# Tuning a nanobody against a Xanthomonas protein

The target is an AMP-dependent synthetase/ligase domain-containing protein from Xanthomonas, possibly just one domain of it: MSARFGQLLAEPHGHALRVLSATGNLHAQTLADAVARLAACLQTAGLTRVASRLDNGAGWLILDLALRLIDAVHVPLPTFFSDRQVLHALTSSGAQCVVTDAAAAAPPGTSGPLPALQQDALRCWRVAAIVE

The starting binder is a 121-residue nanobody: QVQLQESGGGLVQAGGSLRLSCAASGTTSNIIAMGWYRQAPGKEREFVAAIISGYNTLYADSVKGRFTISRDNAKNTVYLQMNSLKPEDTAVYYCAVRRLDVGEARIEPYWGQGTQVTVSS

Computed backbone of the complex, before any changes:
Amino acid sequence: MSARFGQLLAEPHGHALRVLSATGNLHAQTLADAVARLAACLQTAGLTRVASRLDNGAGWLILDLALRLIDAVHVPLPTFFSDRQVLHALTSSGAQCVVTDAAAAAPPGTSGPLPALQQDALRCWRVAAIVE
Amino acid sequence: QVQLQESGGGLVQAGGSLRLSCAASGTTSNIIAMGWYRQAPGKEREFVAAIISGYNTLYADSVKGRFTISRDNAKNTVYLQMNSLKPEDTAVYYCAVRRLDVGEARIEPYWGQGTQVTVSS
Repeated sequence: MSARFGQLLAEPHGHALRVLSATGNLHAQTLADAVARLAACLQTAGLTRVASRLDNGAGWLILDLALRLIDAVHVPLPTFFSDRQVLHALTSSGAQCVVTDAAAAAPPGTSGPLPALQQDALRCWRVAAIVE
Repeated sequence: QVQLQESGGGLVQAGGSLRLSCAASGTTSNIIAMGWYRQAPGKEREFVAAIISGYNTLYADSVKGRFTISRDNAKNTVYLQMNSLKPEDTAVYYCAVRRLDVGEARIEPYWGQGTQVTVSS
């Protein structure tokens, strides 16, 4: 039995990781490696407050676990937020970057991608300096 | 459950060296980070060094260049070589291990009992 990594992590009706039992150790090791790689990148970049604009799925889970691994704050943004709501949330939270799917447009209030964090179809966008 | 056995602490003069060890046993699958924190009297526990997944290392700025973290994967053991020790390095050093619980989709933290490091001037 073989299943694509992304489909297992994105299973819509349960914990994505429950499906790993048939291929268990391989998929668990792949998730652990993805979490470790992202955590190392975040920590090396000095990121401690990271927002996400992601649907629930593998990318969101990997990011959440990576942030927990390094004791960083996760600021999840609902994908239905307007640009105004996003800007307010970024300002009030002090988020340093916003993580999106790689195909997503740059979120409002960001100045460009952080190349060191691009992996596994995710992109991180530096929050522009919020100068008052 | 993960059990941690620390060793290597003690008293040393400034400029000296110590090597800390921490061996993990029990449920050691999916240990994705091993490292060290320290706590001086009256202060919060602070990060010292970590190895993530056995290939990335990170150090607190205060110890870069003086401390080296390494891991023996076969023994599930992490080491902290501490050189050029200063009185401000005096603290209880805690081994920290973080395991990914795949079934619960969460990070499980495990802590050692702590080992005292005292650096006299």

The site is mostly helical. Target residues L31, V35, L65 and L69 offer a greasy surface beside the small alanines A32, A36, A39 and A40, with polar D33, R37, Q43 and D71 around them.

At the start, the nanobody's CDR1 rests on target L69, CDR2 lies along the stretch from D33 to Q43, and CDR3 covers L31, L65 and L69. Binder Y37 and R98 both make polar contacts with target D71. Residues are numbered sequentially along each chain, not by an antibody scheme.

Every structure and every change in binding here is computed, not measured. Each mutant is built on the best design so far and compared with it.

## 1. Y55H and L100Y

Together, Y55H in CDR2 and L100Y in CDR3 weaken the modelled interaction. Binder Y55 had hydrogen-bonded to target D33 and leaned on R37, while L100 sat against target L31, A32 and L65. The mutant has no reliable placement on the target. Histidine may fall short of D33, or tyrosine may crowd the leucine's spot, but the two effects cannot be separated.

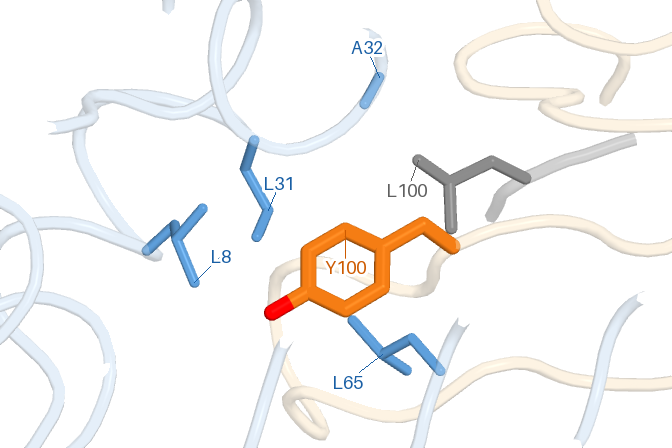
L100Y beside target L8, L31, A32 and L65, with the old side chain in gray, the new one in orange and target residues in blue. Only one of the repeated predictions is pictured each time, with dashes for its possible hydrogen bonds; the text counts only contacts that most of the models share.

## 2. S53G and I107W

With S53G in CDR2 and I107W in CDR3, predicted binding gets weaker. Binder S53 only grazed target A36, whereas I107 lay against L65 and L69. The new binding position is uncertain. Tryptophan could be too bulky for those leucines, though glycine might also loosen CDR2.

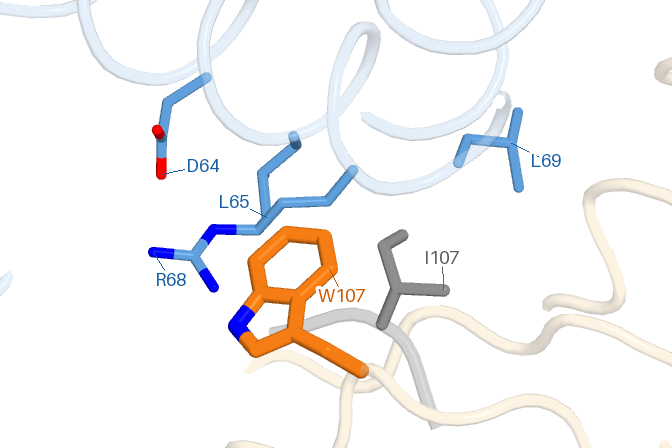
I107W near target D64, L65, R68 and L69, with the mutant overlaid on the earlier design's pose.

## 3. G54S

G54S in CDR2 leaves the modelled interaction about the same. Neither glycine nor serine keeps up a contact with the target, so the added hydroxyl appears to have nothing to work on. The starting nanobody remains the best design so far.

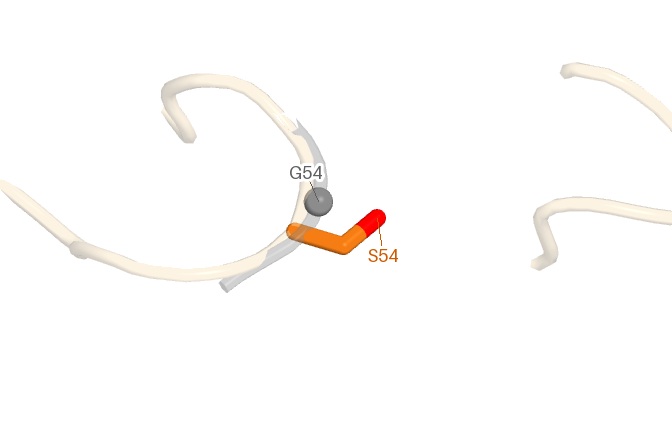
G54S, with no target residue close enough to draw.

## 4. I107E

The modelled interaction gets weaker with I107E, and no dependable pose emerges. Glutamate puts a negative charge where isoleucine met target L65 and L69. Leucines cannot make up for the water a carboxylate sheds on burial, which probably explains the loss.

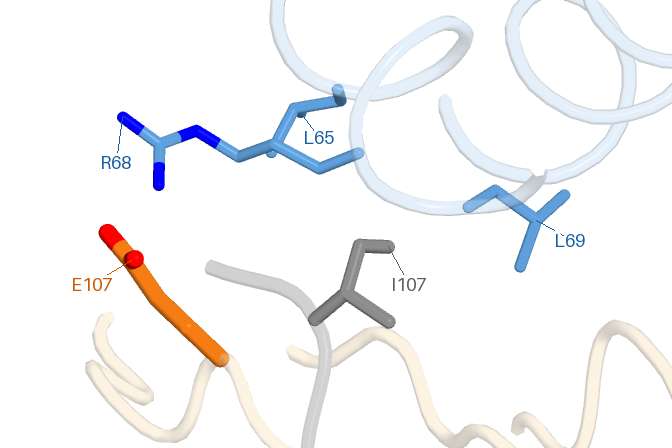
I107E near target L65, R68 and L69, with the mutant overlaid on the earlier design's pose.

## 5. I107F

I107F weakens the predicted interaction and leaves the binder's placement in doubt. Phenylalanine is hydrophobic, so greasiness alone does not seem to satisfy target L65 and L69. Taken with the tryptophan and glutamate mutants, this suggests the spot needs isoleucine's compact shape as well as its nonpolar character.

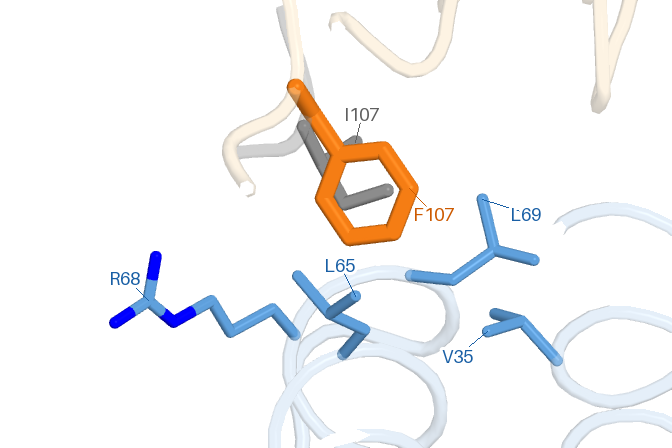
I107F beside target V35, L65, R68 and L69.

## 6. A105I

A105I in CDR3 makes the modelled interaction stronger. Alanine only brushed target L61 and L65, while isoleucine settles against L9 and L61. Elsewhere, binder Y55 now packs against target D33. The larger side chain likely buries hydrophobic surface that a methyl group could hardly reach. This mutant becomes the best design so far.

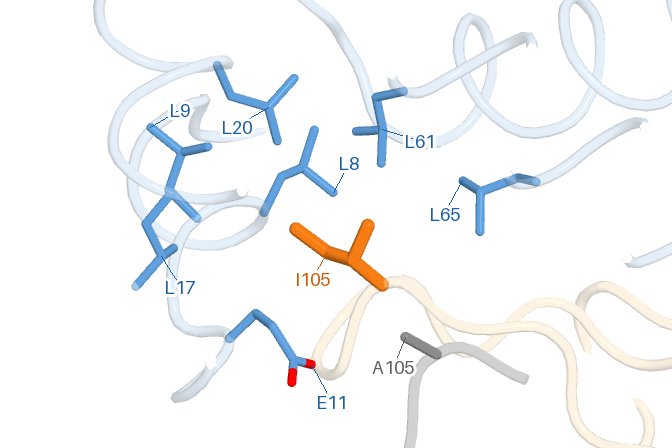
A105I among target residues including L9, L61 and L65.

## 7. I52N

Predicted binding becomes much weaker with I52N in CDR2. Isoleucine had covered target A36, A39 and A40, and the mutant finds no convincing pose. Asparagine is similar in size, but alanine side chains offer its amide no hydrogen-bond partner. A polar group is probably a poor match for this patch.

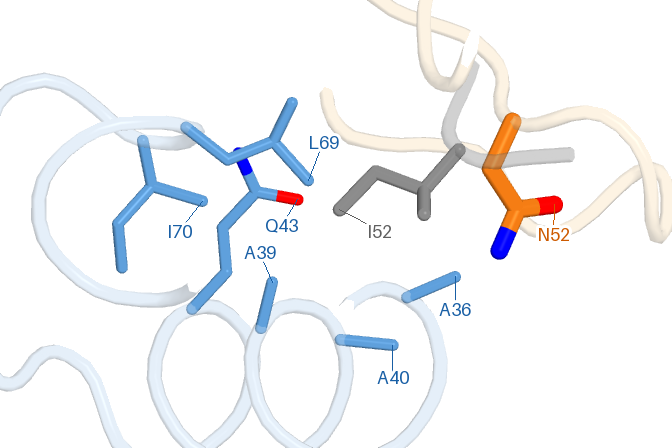
I52N near target A36, A39, A40 and Q43, with the mutant overlaid on the earlier design's pose.

## 8. L58N

L58N in CDR2 strengthens the modelled interaction. Leucine and asparagine both rest against target Q43, so the contacts alone do not explain the gain. One plausible reading is that an amide suits a polar glutamine neighbour better than a leucine does. L58N is carried forward alongside A105I.

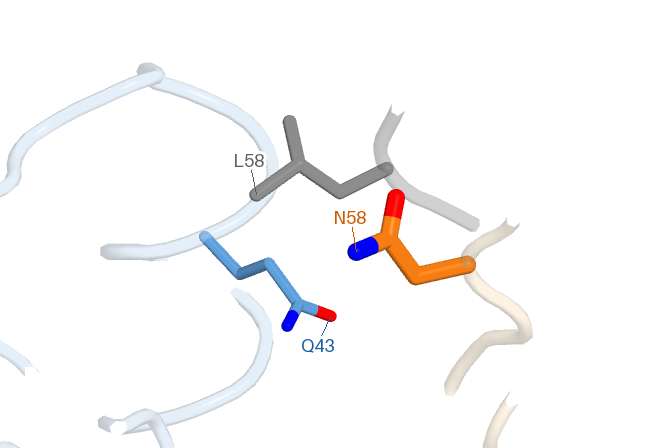
L58N next to target Q43.

## 9. I32L

Making I32L in CDR1 gives a stronger predicted interaction. By this stage binder I32 touches target A32, V35 and L69, and leucine keeps the same partners. Binder I52 picks up a contact with target Q43, while binder Y37 loses its hydrogen bond to D71. Moving the side chain's branch one carbon outward may let the nanobody seat itself more comfortably. I32L joins the best design so far.

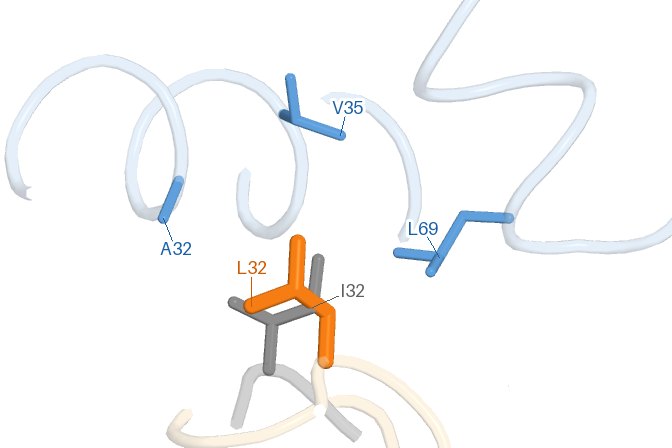
I32L against target A32, V35 and L69.

## 10. A33F and G54S

The modelled interaction gets stronger when A33F in CDR1 is paired with G54S. Binder F33 lies against target L69 as the alanine did, but has far more nonpolar surface to offer. Binder R98 also recovers the hydrogen bond to the L69 backbone that it had at the start.

Binder S54 still makes no lasting target contact, and G54S alone was neutral in mutant 3. That points toward the phenylalanine, although A33F is never tested by itself. Both mutations are kept.

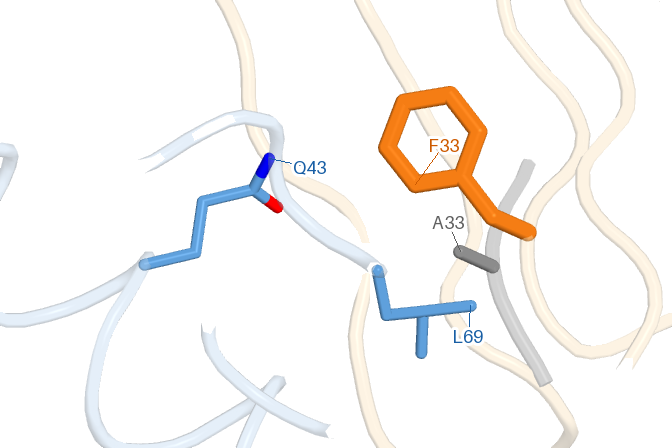
A33F beside target Q43 and L69.

## 11. A50S and I52W

Combining A50S and I52W in CDR2 makes the modelled interaction much weaker. The new contacts look attractive. Binder S50 hydrogen-bonds to target Q43, where alanine had no steady partner. W52 also bonds to Q43 and reaches target L69 and I70, keeping A39 and A40 but giving up A36.

The neighbours shift too. Binder L32 gains target A36 and I105 gains L65, but F33 comes off L69 and Y55 comes off A36 and R37. The large ring may be displacing well-seated residues, though the serine could share the blame. Added hydrogen bonds do not guarantee a better prediction.

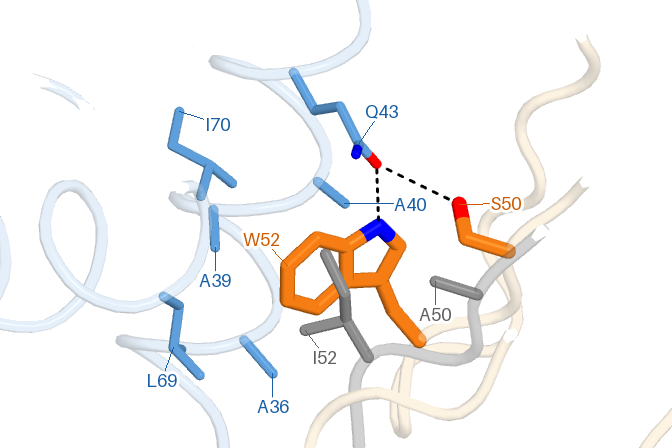
I52W and A50S near target A36, A39, A40, Q43, L69 and I70.

## 12. G103E

Predicted binding is essentially unchanged by G103E in CDR3. This position has no consistent target contact before or after, so the charge probably stays in solvent, unlike a glutamate at position 107. The mutation is not kept.

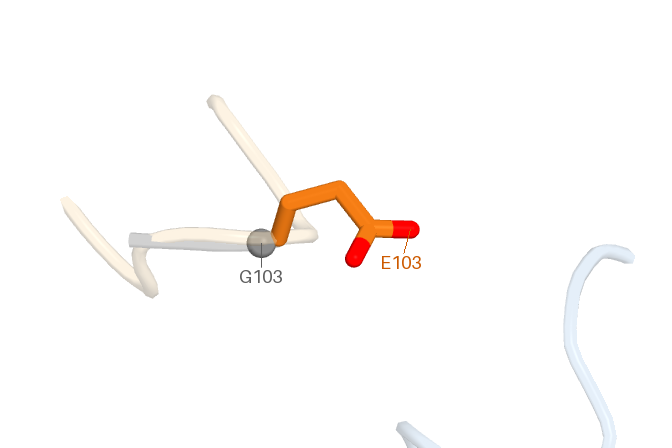
G103E, with the old binder overlaid on the new pose and no target residue near enough to show.

## 13. L32F and I107F

L32F with I107F yields a far weaker modelled interaction and no trustworthy pose. Binder L32 had fitted against target A32, V35 and L69, and I107 against L65, R68 and L69. Both mutations therefore put rings beside target L69, where they may not fit. I107F was already unfavourable alone, so the share due to L32F is unclear.

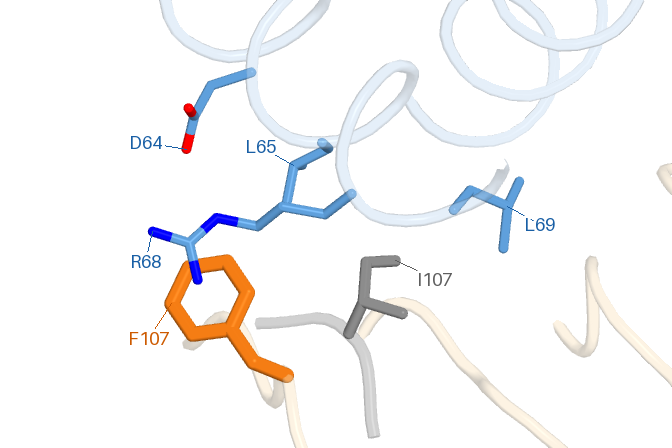
I107F beside target D64, L65, R68 and L69.

## 14. L32G and L100M

The predicted interaction weakens sharply with L32G and L100M, and the binder's position becomes uncertain. Glycine removes the side chain that met target A32, V35 and L69. Methionine puts a more flexible, unbranched chain where leucine met target L31, A32 and L65. An empty space at binder position 32 is a plausible cause, but either mutation could contribute.

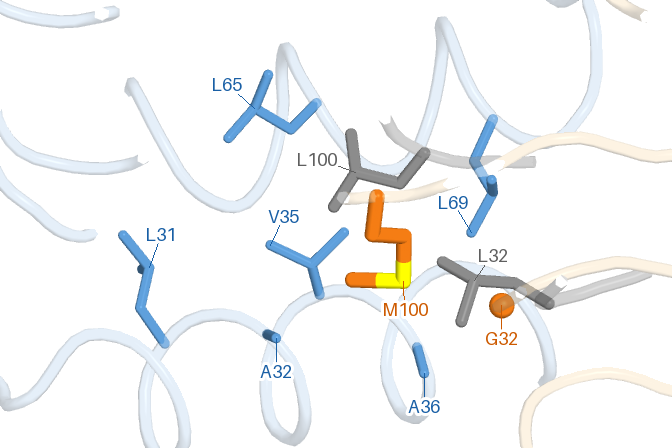
L100M and L32G near target L31, A32, V35, A36, L65 and L69.

## 15. L32F and I105G

Pairing L32F with I105G leaves the modelled interaction much weaker, with no settled pose. Phenylalanine may crowd the target surface around A32, V35 and L69. Glycine removes the side chain that by now lies against target F5 and L61, and may make CDR3 floppier. That would fit the earlier gain from A105I, though neither mutation is isolated here.

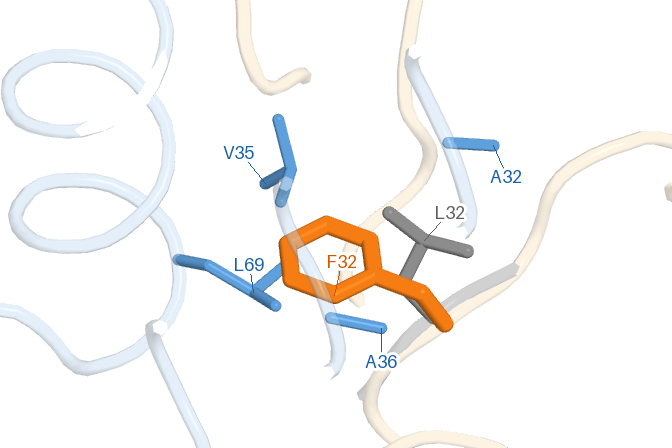
L32F near target A32, V35, A36 and L69, with the mutant overlaid on the earlier design's pose.

## The final design

The best design overall is mutant 10, which carries I32L, A33F, G54S, L58N and A105I: QVQLQESGGGLVQAGGSLRLSCAASGTTSNILFMGWYRQAPGKEREFVAAIISSYNTNYADSVKGRFTISRDNAKNTVYLQMNSLKPEDTAVYYCAVRRLDVGEIRIEPYWGQGTQVTVSS

Its modelled interaction is far stronger than the starting nanobody's, and its interface is predicted with confidence.

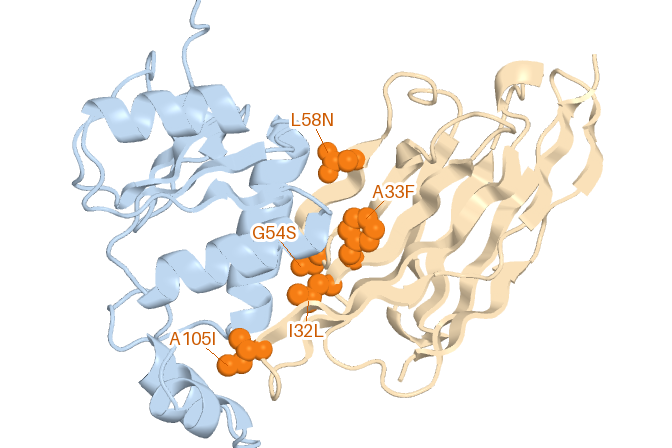
The whole final complex, with the target in pale blue, the binder in pale orange and side chains that differ from the start as orange spheres.

## What this target wants

The predictions favor a core of branched, nonpolar side chains. Binder L32, L100 and I107 cover the target surface formed by L31, A32, V35, L65 and L69, and I52 covers A36, A39 and A40. Isoleucine at binder position 105 extends this core to target F5 and L61. A ring is accommodated at binder position 33, against target L69.

Around that core, the favored design has polar partners. Binder Y55 hydrogen-bonds to target D33, N56 to T44 and the A40 backbone, N58 to Q43, and R98 to the L69 backbone. The starting contacts with target D71 are gone and appear dispensable. Binder positions 54 and 103 make little difference with the substitutions tried.

The predictions argue against asparagine at binder position 52 and against glutamate or phenylalanine at 107. On evidence from paired mutations only, they also discourage aromatic rings at 32, 52 and 100, and glycine at 32 or 105.